Single substitutions in a minibinder against a Streptomyces recombinase-domain protein

The target was a Streptomyces protein annotated as containing a resolvase/invertase-type recombinase catalytic domain.

Target sequence: MPTDLMHARPLLFGYVRALPELDPITVTRLTDELAHFAAREGFLLAGVYVERRWLHGVAWDALVTDCCRYDVRNVVVSDSTHLHTLPALSFVMQSVIEDAIGGHVWFVHPNAEEYPPCPSRPRSAAP

Starting sequence of the 81-residue minibinder: SEEERRRMKALFYVLYDSFKGLEDPEEKLMVIEFVGEFHSPRMPFREDARESLERIYEHVREKSGDQRQRRLIRYYLGQLD

Folding the sequences together gives this model.
């Protein structure tokens, strides 16, 4: 019984911020990248939310709602710019969703420079 | 909880410091909008968001901020009333 429970892969939702006119090939590449991350890191990718209207945050709101509804505690994005283009806002957005879902945001490509900047330079610091 | 409240206060500090450090007026508008939307029903810290907007507004008035910035701040403060 305990060994069987350890076979269950934790669920993961993906999020892609597709700016207006981002072509479908690029969206497909980003989605495939998230699926590859999920497989590599031992997650089951349960869905991908694509934001096409940055003014509304409709896909983001649906993601947060579904994380809470289905008890999904893992979110993956390609890099921090998919949360927000401004680093400080990306950091806040990550912090808020991690608190809301009781989970963690994963980055396929973690930033080399973490916000807030650290003069002593521990590159791997996460929020 | 107390820990959650402390983390959220720290996040509003990050937002205010980011606003002060930005030079691009469009990026400043992005911060105002982000804080203003923070007070929505999906964000539990409405009073902290209001305080942050008031702090930003004081800074904008002192530094002769963009008219768009003032207008957007007044819009969001009105939403909180």
């Amino acid at each position: 019984m305990p060994t069987d429970l350890m076979h269950a892969r934790p669920l993961l939702f993906g999020y892609v911020r597709a700016l207006p006119e981002l072509d479908p090939i690029t969206v497909t590449r980003l989605t495939d990248e998230l699926a590859h991350f999920a497989a590599r890191e031992g997650f089951l990718l349960a869905g991908v939310y694509v934001e096409r209207r940055w003014l509304h945050g409709v896909a983001w709101d649906a993601l947060v709602t579904d994380c809470c509804r289905y008890d999904v505690r893992n979110v993956v994005v390609s890099d921090s710019t998919h949360l927000h283009t401004l680093p400080a806002l990306s950091f806040v957005m990550q912090s808020v969703i991690e608190d809301a879902i009781g989970g963690h945001v994963w980055f396929v490509h973690p930033n080399a420079e973490e916000y807030p900047p650290c003069p002593s330079r521990p590159r791997s610091a996460a929020p | 909880s107390e820990e959650e409240r402390r983390r959220m206060k720290a996040l509003f500090y990050v937002l205010y410091d980011s606003f002060k450090g930005l030079e691009d007026p469009e990026e400043k508008l992005m911060v105002i909008e982000f804080v203003g939307e923070f007070h929505s029903p999906r964000m539990p810290f409405r009073e902290d968001a209001r305080e942050s907007l008031e702090r930003i507004y004081e800074h904008v008035r002192e530094k002769s901020g963009d008219q768009r910035q003032r207008r957007l701040i007044r819009y969001y403060l009105g939403q909180l009333d």

The site centered on a largely hydrophobic helical stretch of the target comprising Ala88, Leu89, Phe91, Val92, Met93, Ser95, Val96 and Asp99. It also took in helical Trp60, Asp61 and Thr65, and the loop residues Leu55, His56, His84, Thr85, Leu86 and Tyr115. The binder met this surface with its first two helices and a following loop.

All structures were computer models, and every effect on binding was predicted from them rather than measured. Each trial made one substitution in the template, meaning the best design so far, and was compared with it. Substitutions always refer to binder residues.

Trial 1. Glu27→Asn gave a large predicted loss. In the template, this residue of the second helix lay against target Leu86. The variant could not be placed with confidence, so its contacts were unknown. Asparagine is shorter, uncharged and less favorable in helices, and any of these differences might have mattered.

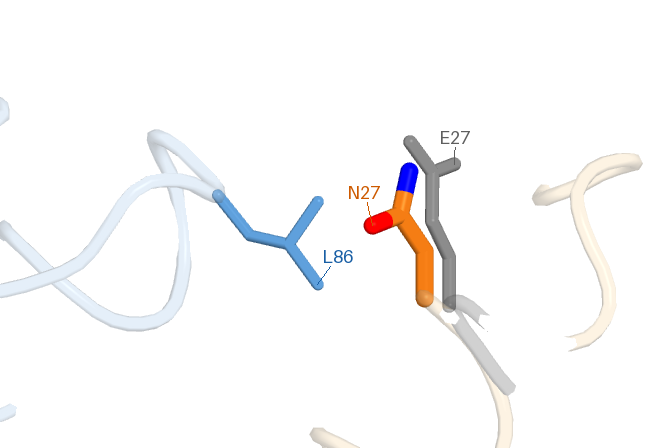
Glu27→Asn beside target Leu86, with the variant overlaid on the earlier pose, the old side chain in gray, the new one in orange and the target in blue. Only one of the repeated predictions is pictured each time, with dashes for its possible hydrogen bonds; a bond that most other predictions lack is treated as absent in the text.

Trial 2. With Val31→Leu, computed binding went down sharply. Both side chains touched target Leu89 from the second helix, so the contacts did not explain the result. The longer leucine may have fitted poorly in a space that suited valine.

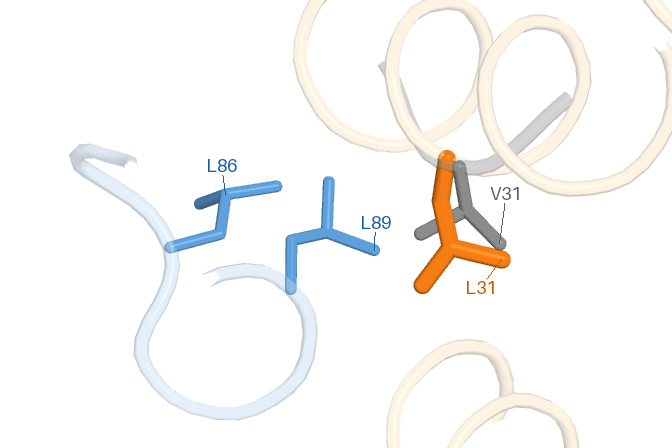
Val31→Leu with target Leu86 and Leu89.

Trial 3. Leu15→Trp made predicted binding much weaker. Leucine had reached from the first helix to target Val92, whereas the tryptophan variant had no reliable docked position. The large, rigid indole was probably too bulky to sit against the target helix here.

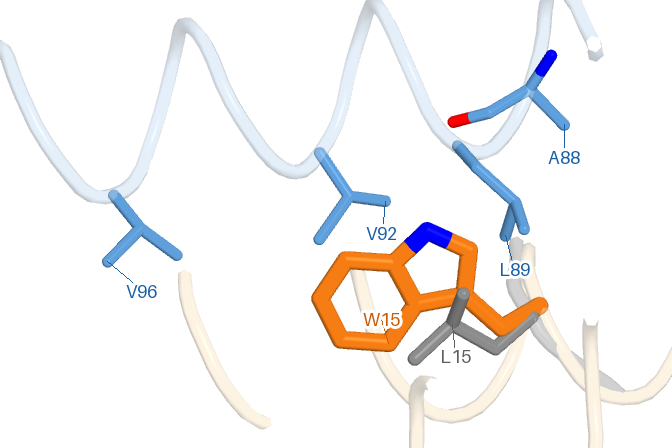
Leu15→Trp overlaid on the earlier pose, with target Ala88, Leu89, Val92 and Val96.

Trial 4. After Glu27→Arg, predicted affinity fell steeply. Modelling again gave no dependable arrangement, leaving the fate of the contact with target Leu86 unclear. Arginine has ample length for nonpolar contact but reverses the charge, which suggested that reach alone could not replace glutamate.

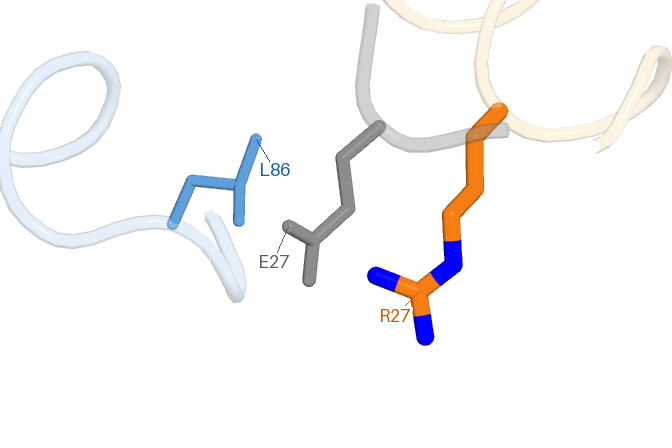
Glu27→Arg with target Leu86.

Trial 5. Arg7→Tyr produced a large predicted loss. The arginine, in the first helix, had formed a salt bridge with target Asp99, and the variant's placement was uncertain. Tyrosine cannot supply a positive charge, so loss of that ion pair was a plausible cause.

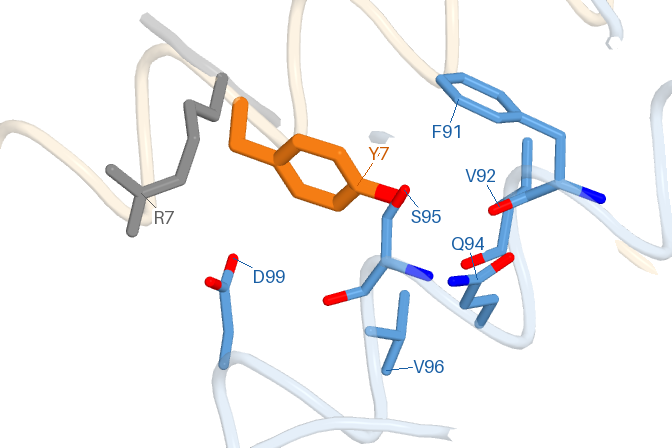
Arg7→Tyr overlaid on the earlier pose, with target Asp99 and neighbors including Ser95 and Val96.

Trial 6. For Glu27→Asp, computed binding went far down. Aspartate kept the negative charge while shortening the side chain that had rested on target Leu86, and no trustworthy complex emerged. Taken with the asparagine and arginine variants, this suggested that the position needed glutamate's length and charge together.

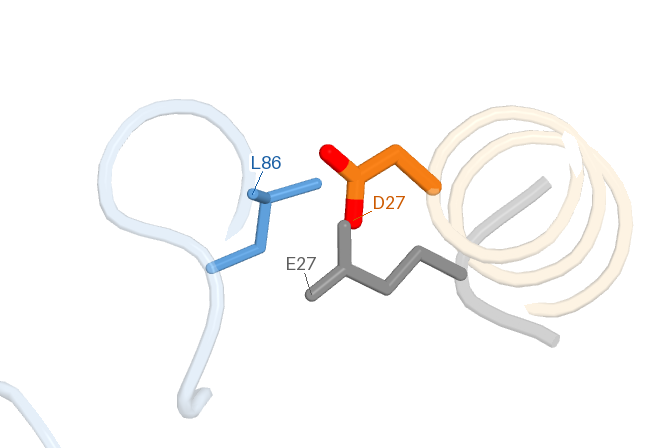
Glu27→Asp with target Leu86.

Trial 7. Leu15→Ala left predicted affinity about the same, and the template was retained. Alanine gave up the contact with target Val92 and only grazed Leu89. Elsewhere, binder Glu37 gained a contact with target Leu55, which may have compensated. Position 15 thus appeared to tolerate a smaller side chain far better than a much larger one.

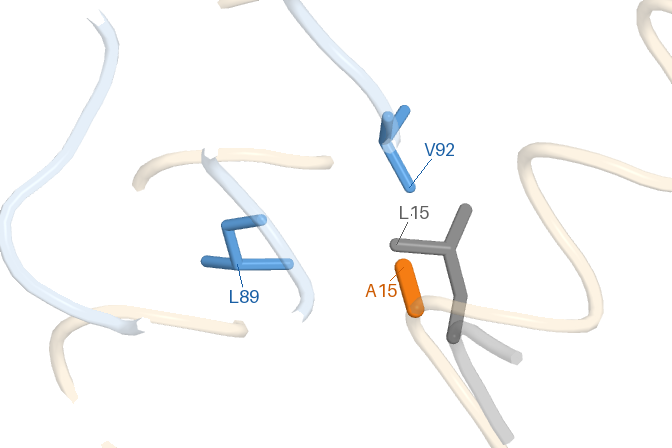
Leu15→Ala with target Leu89 and Val92.

Trial 8. With Leu11→Phe, predicted binding was much weaker. Leucine had nestled among target Phe91, Val92 and Ser95 from the first helix, and the variant could not be docked convincingly. Although phenylalanine is also hydrophobic, its flat ring may not have matched that surface in this template.

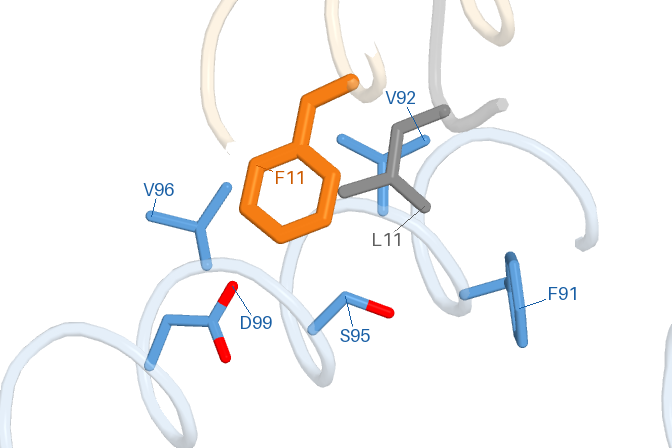
Leu11→Phe with target Phe91, Val92, Ser95, Val96 and Asp99.

Trial 9. Ser18→Tyr had little effect on computed binding and was not adopted. Serine, in the first helix, had only skimmed target Ala88 and Tyr115. Tyrosine made fuller contact with Ala88 and Leu89, but the binder shifted on the target, a movement that may have offset the added packing.

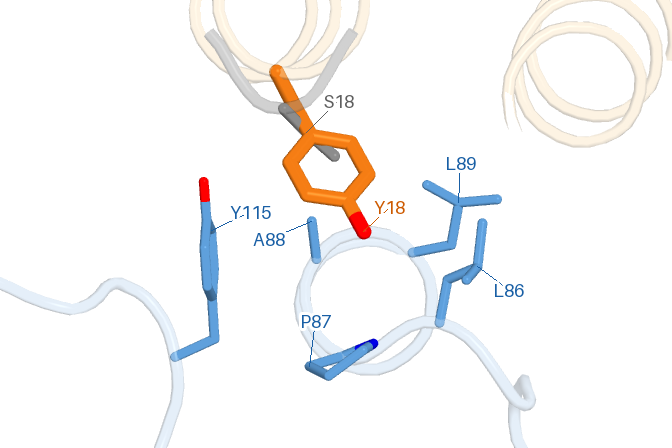
Ser18→Tyr with target Leu86, Pro87, Ala88, Leu89 and Tyr115.

Trial 10. On making Val14→Trp, predicted affinity fell. Valine had touched target Phe91 and Tyr115 from the first helix, whereas tryptophan lay against Ala88, Val92, Pro117, Cys118 and Pro119. Binder Met43 gained target Trp60, but binder Leu11 lost target Ser95. The indole may have disturbed the seating of its helix more than its wider reach could repay.

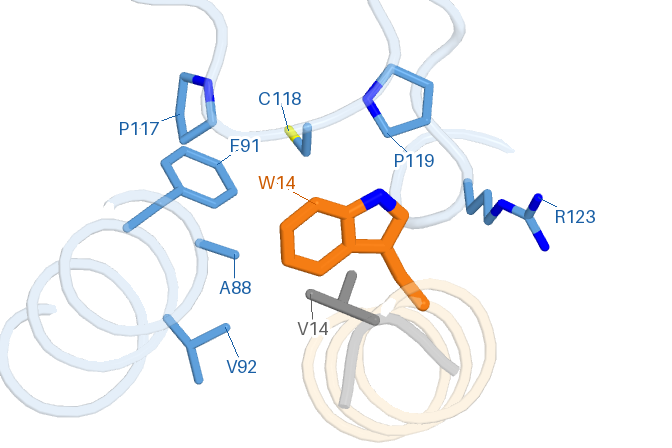
Val14→Trp with target Ala88, Phe91, Val92, Pro117, Cys118, Pro119 and Arg123.

Trial 11. Ser40→Phe gave a predicted gain and became the new template. The serine, in the loop after the second helix, had made no consistent contact with the target. Phenylalanine brushed target Asp61 and Val96, and binder Phe38 gained a contact with target Val92. Because the ring's own contacts were light, part of the benefit may have come from settling the loop against the hydrophobic target helix.

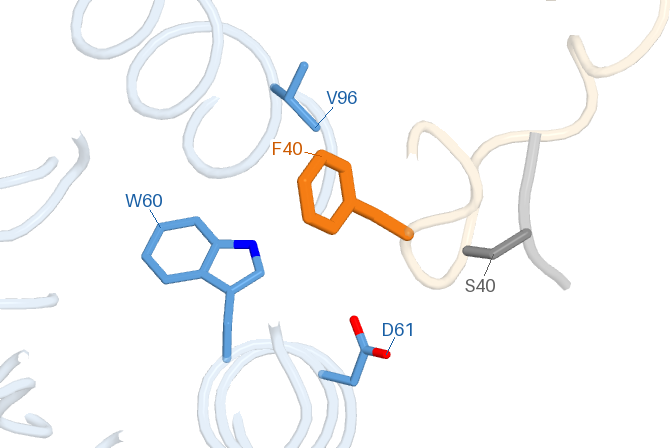
Ser40→Phe with target Trp60, Asp61 and Val96, the old binder overlaid on the new pose.

Trial 12. Leu11→Tyr left computed binding essentially unchanged and was not kept. In this template, leucine touched target Val92 and Ser95. Tyrosine kept both, extended to Val96, Asp99 and Pro119, and hydrogen-bonded to Asp99. Binder Arg7 also gained packing against target Asp99, and binder Val14 against target Val92. The hydroxyl may explain why this ring was tolerated when phenylalanine was not, although the two were tried on different templates.

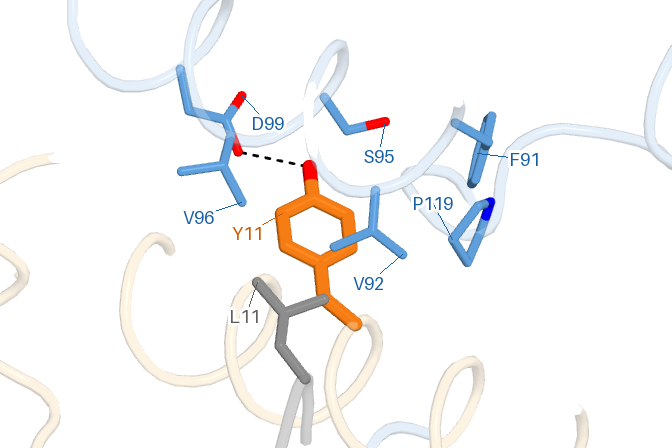
Leu11→Tyr with target Phe91, Val92, Ser95, Val96, Asp99 and Pro119.

Trial 13. With Phe34→Ile, predicted affinity fell sharply. From the second helix, phenylalanine had spanned target His84, Leu89, Val92 and Met93. The variant's position on the target remained unresolved. Isoleucine is shorter and branches next to the backbone, so it probably could not fill that broad patch.

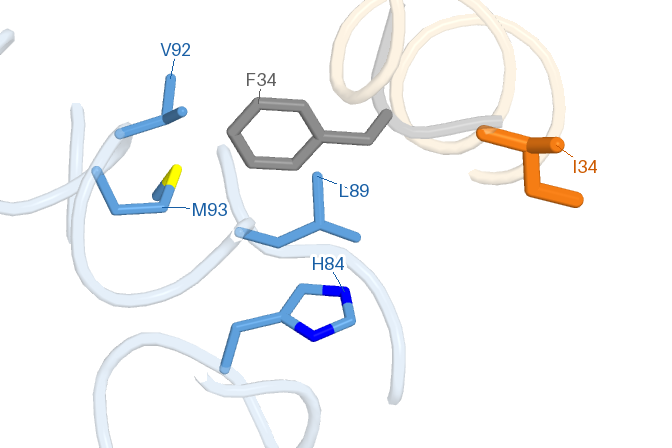
Phe34→Ile with target His84, Leu89, Val92 and Met93.

Trial 14. After Phe34→Met, predicted binding was about as strong as before, and phenylalanine stayed. Methionine preserved the contacts with target Leu89, Val92 and Met93, losing only His84. Set against isoleucine, this implied that hydrophobic reach and shape mattered more here than aromaticity.

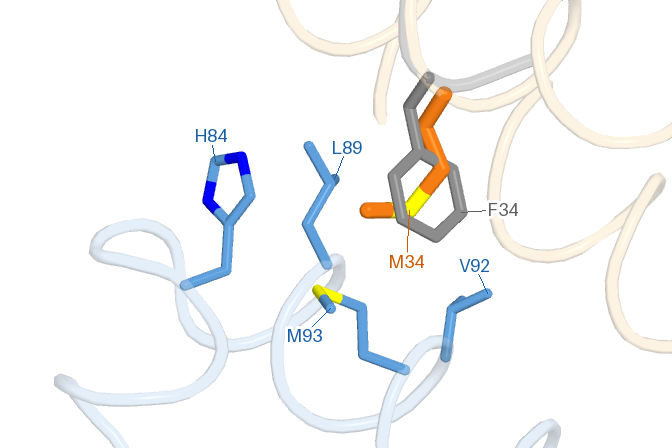
Phe34→Met with target His84, Leu89, Val92 and Met93, the old binder overlaid on the new pose.

Trial 15. Arg42→His brought no clear predicted gain or loss and was not carried forward. In the starting design, this loop arginine had formed a salt bridge with target Asp61 and a hydrogen bond with Thr65, but in the current template it merely grazed Cys68. Histidine settled against Val64 and Thr65. Binder Phe40 and Met43 gained packing on target Val96 and Ala100, respectively, while binder Met8 lost Val96. These changes apparently balanced out.

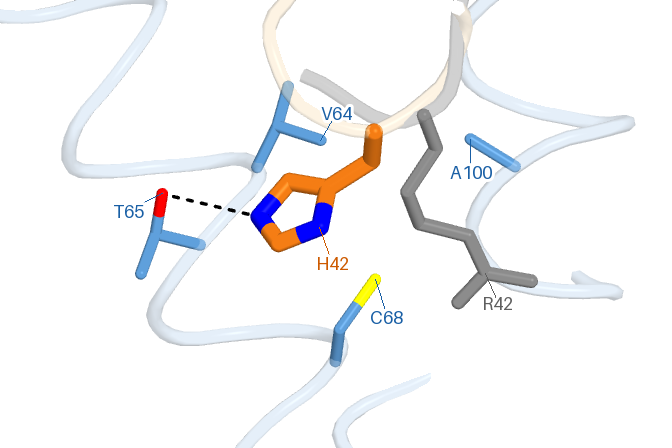
Arg42→His with target Val64, Thr65, Cys68 and Ala100.

Trial 16. Phe40→Asp caused a large predicted loss. The light contacts with target Asp61 and Val96 disappeared, and aspartate found no lasting partner. The binder shifted, with its Leu15 losing target Leu89 and its Phe38 losing target Val92. A carboxylate was probably ill suited to a spot between an acidic residue and a hydrophobic one.

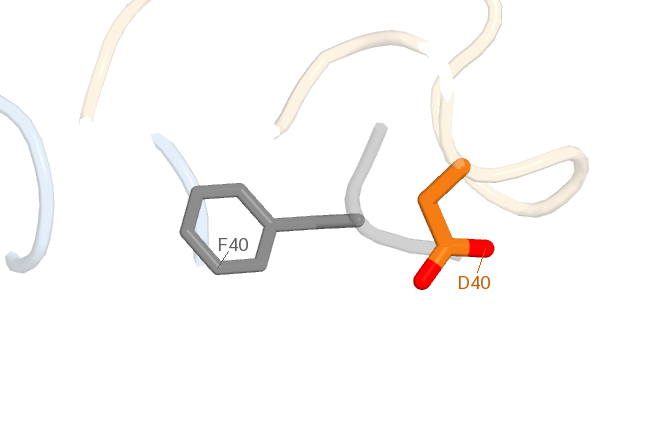
Phe40→Asp, with the old binder overlaid on the new pose and no target residue close enough to draw.

Trial 17. With Leu22→Lys, computed binding went down. Both side chains, in the loop between the first two helices, made only glancing contact with target Leu86, and binder Phe40 gained packing on target Val96. The contacts therefore did not account for the decline, though lysine may have supported the loop less well than leucine.

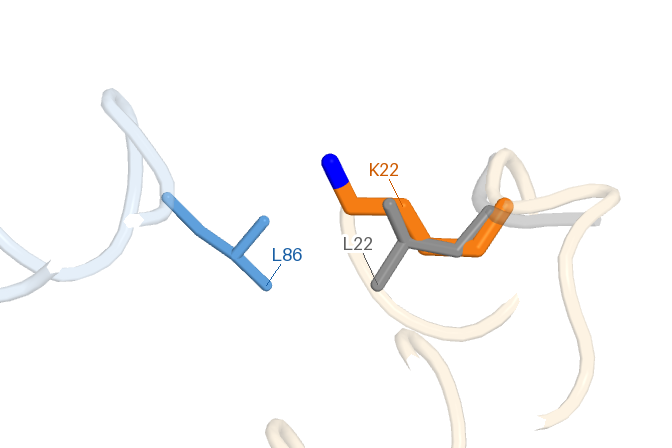
Leu22→Lys with target Leu86.

Trial 18. Arg42→Glu made predicted binding weaker. The faint contact with target Cys68 vanished without replacement, and binder Leu15 lost target Leu89. Since the mostly neutral histidine had been tolerated, the cost seemed more likely to come from adding negative charge, perhaps too near target Asp61, than from removing positive charge.

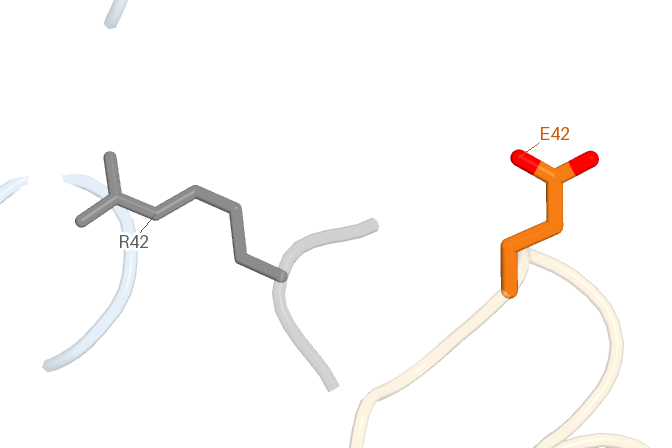
Arg42→Glu, with the old binder overlaid on the new pose and no target residue within drawing range.

Trial 19. With Leu15→Ile, predicted affinity rose, and the variant became the template. Isoleucine touched target Leu89 and Val92, just as leucine had in the preceding template. Binder Phe40 gained packing on target Val96, while binder Phe38 lost target Val92. The contacts did not clearly explain the improvement, but the different branching at equal size may have seated the first helix better.

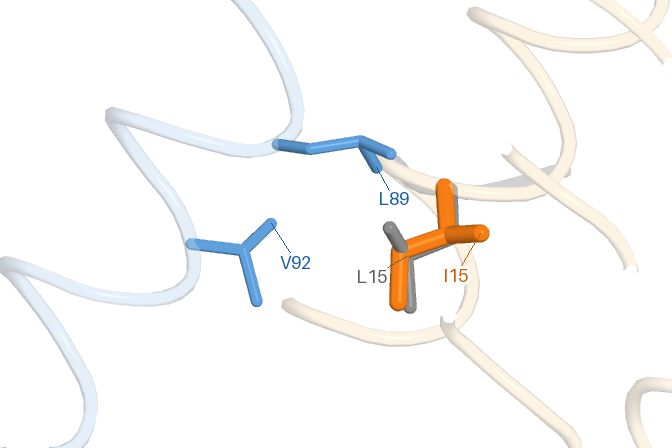
Leu15→Ile with target Leu89 and Val92.

The best design overall carried Leu15→Ile + Ser40→Phe. Its predicted binding was much stronger than that of the starting design, and its interface was modelled with confidence.

Final sequence: SEEERRRMKALFYVIYDSFKGLEDPEEKLMVIEFVGEFHFPRMPFREDARESLERIYEHVREKSGDQRQRRLIRYYLGQLD

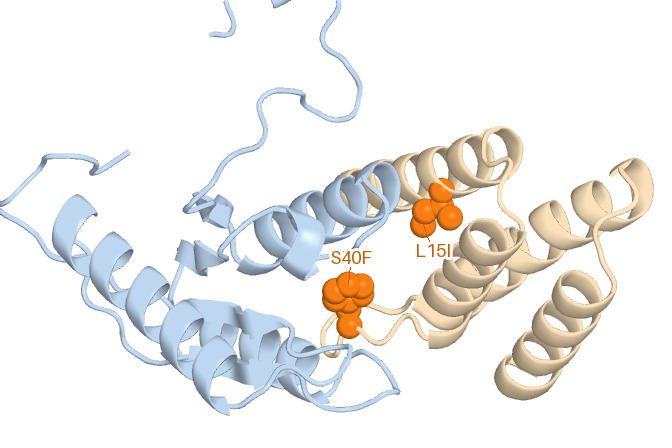
The whole final complex, with the target in pale blue, the binder in pale orange and the side chains that differ from the start as orange spheres.

Overall, the predictions favored closely fitted hydrophobic side chains along the target helix from Leu89 to Val96. Binder position 34, covering target His84, Leu89, Val92 and Met93, called for a long nonpolar residue, either phenylalanine or methionine. Isoleucine was preferred at position 15, against target Leu89 and Val92, and phenylalanine at position 40, where it joined binder Met8 on target Val96. Valine was best left at positions 14 and 31 and leucine at position 22, while position 11, over target Ser95, accepted leucine or tyrosine. At the two ends of this patch, the models favored Arg7 paired with target Asp99, and Glu27 beside target Leu86, which binder Met30 also touched.

The predictions disfavored tryptophan at positions 14 and 15, phenylalanine at 11, leucine at 31, isoleucine at 34, lysine at 22, acidic residues at 40 and 42, and every replacement tried for Arg7 or Glu27. Binder Glu4 remained near the like-charged target Asp99, a possible repulsion that went untested. Wider contact from a larger side chain did not by itself raise computed binding, and the pattern instead favored side chains whose shape and charge matched the local surface.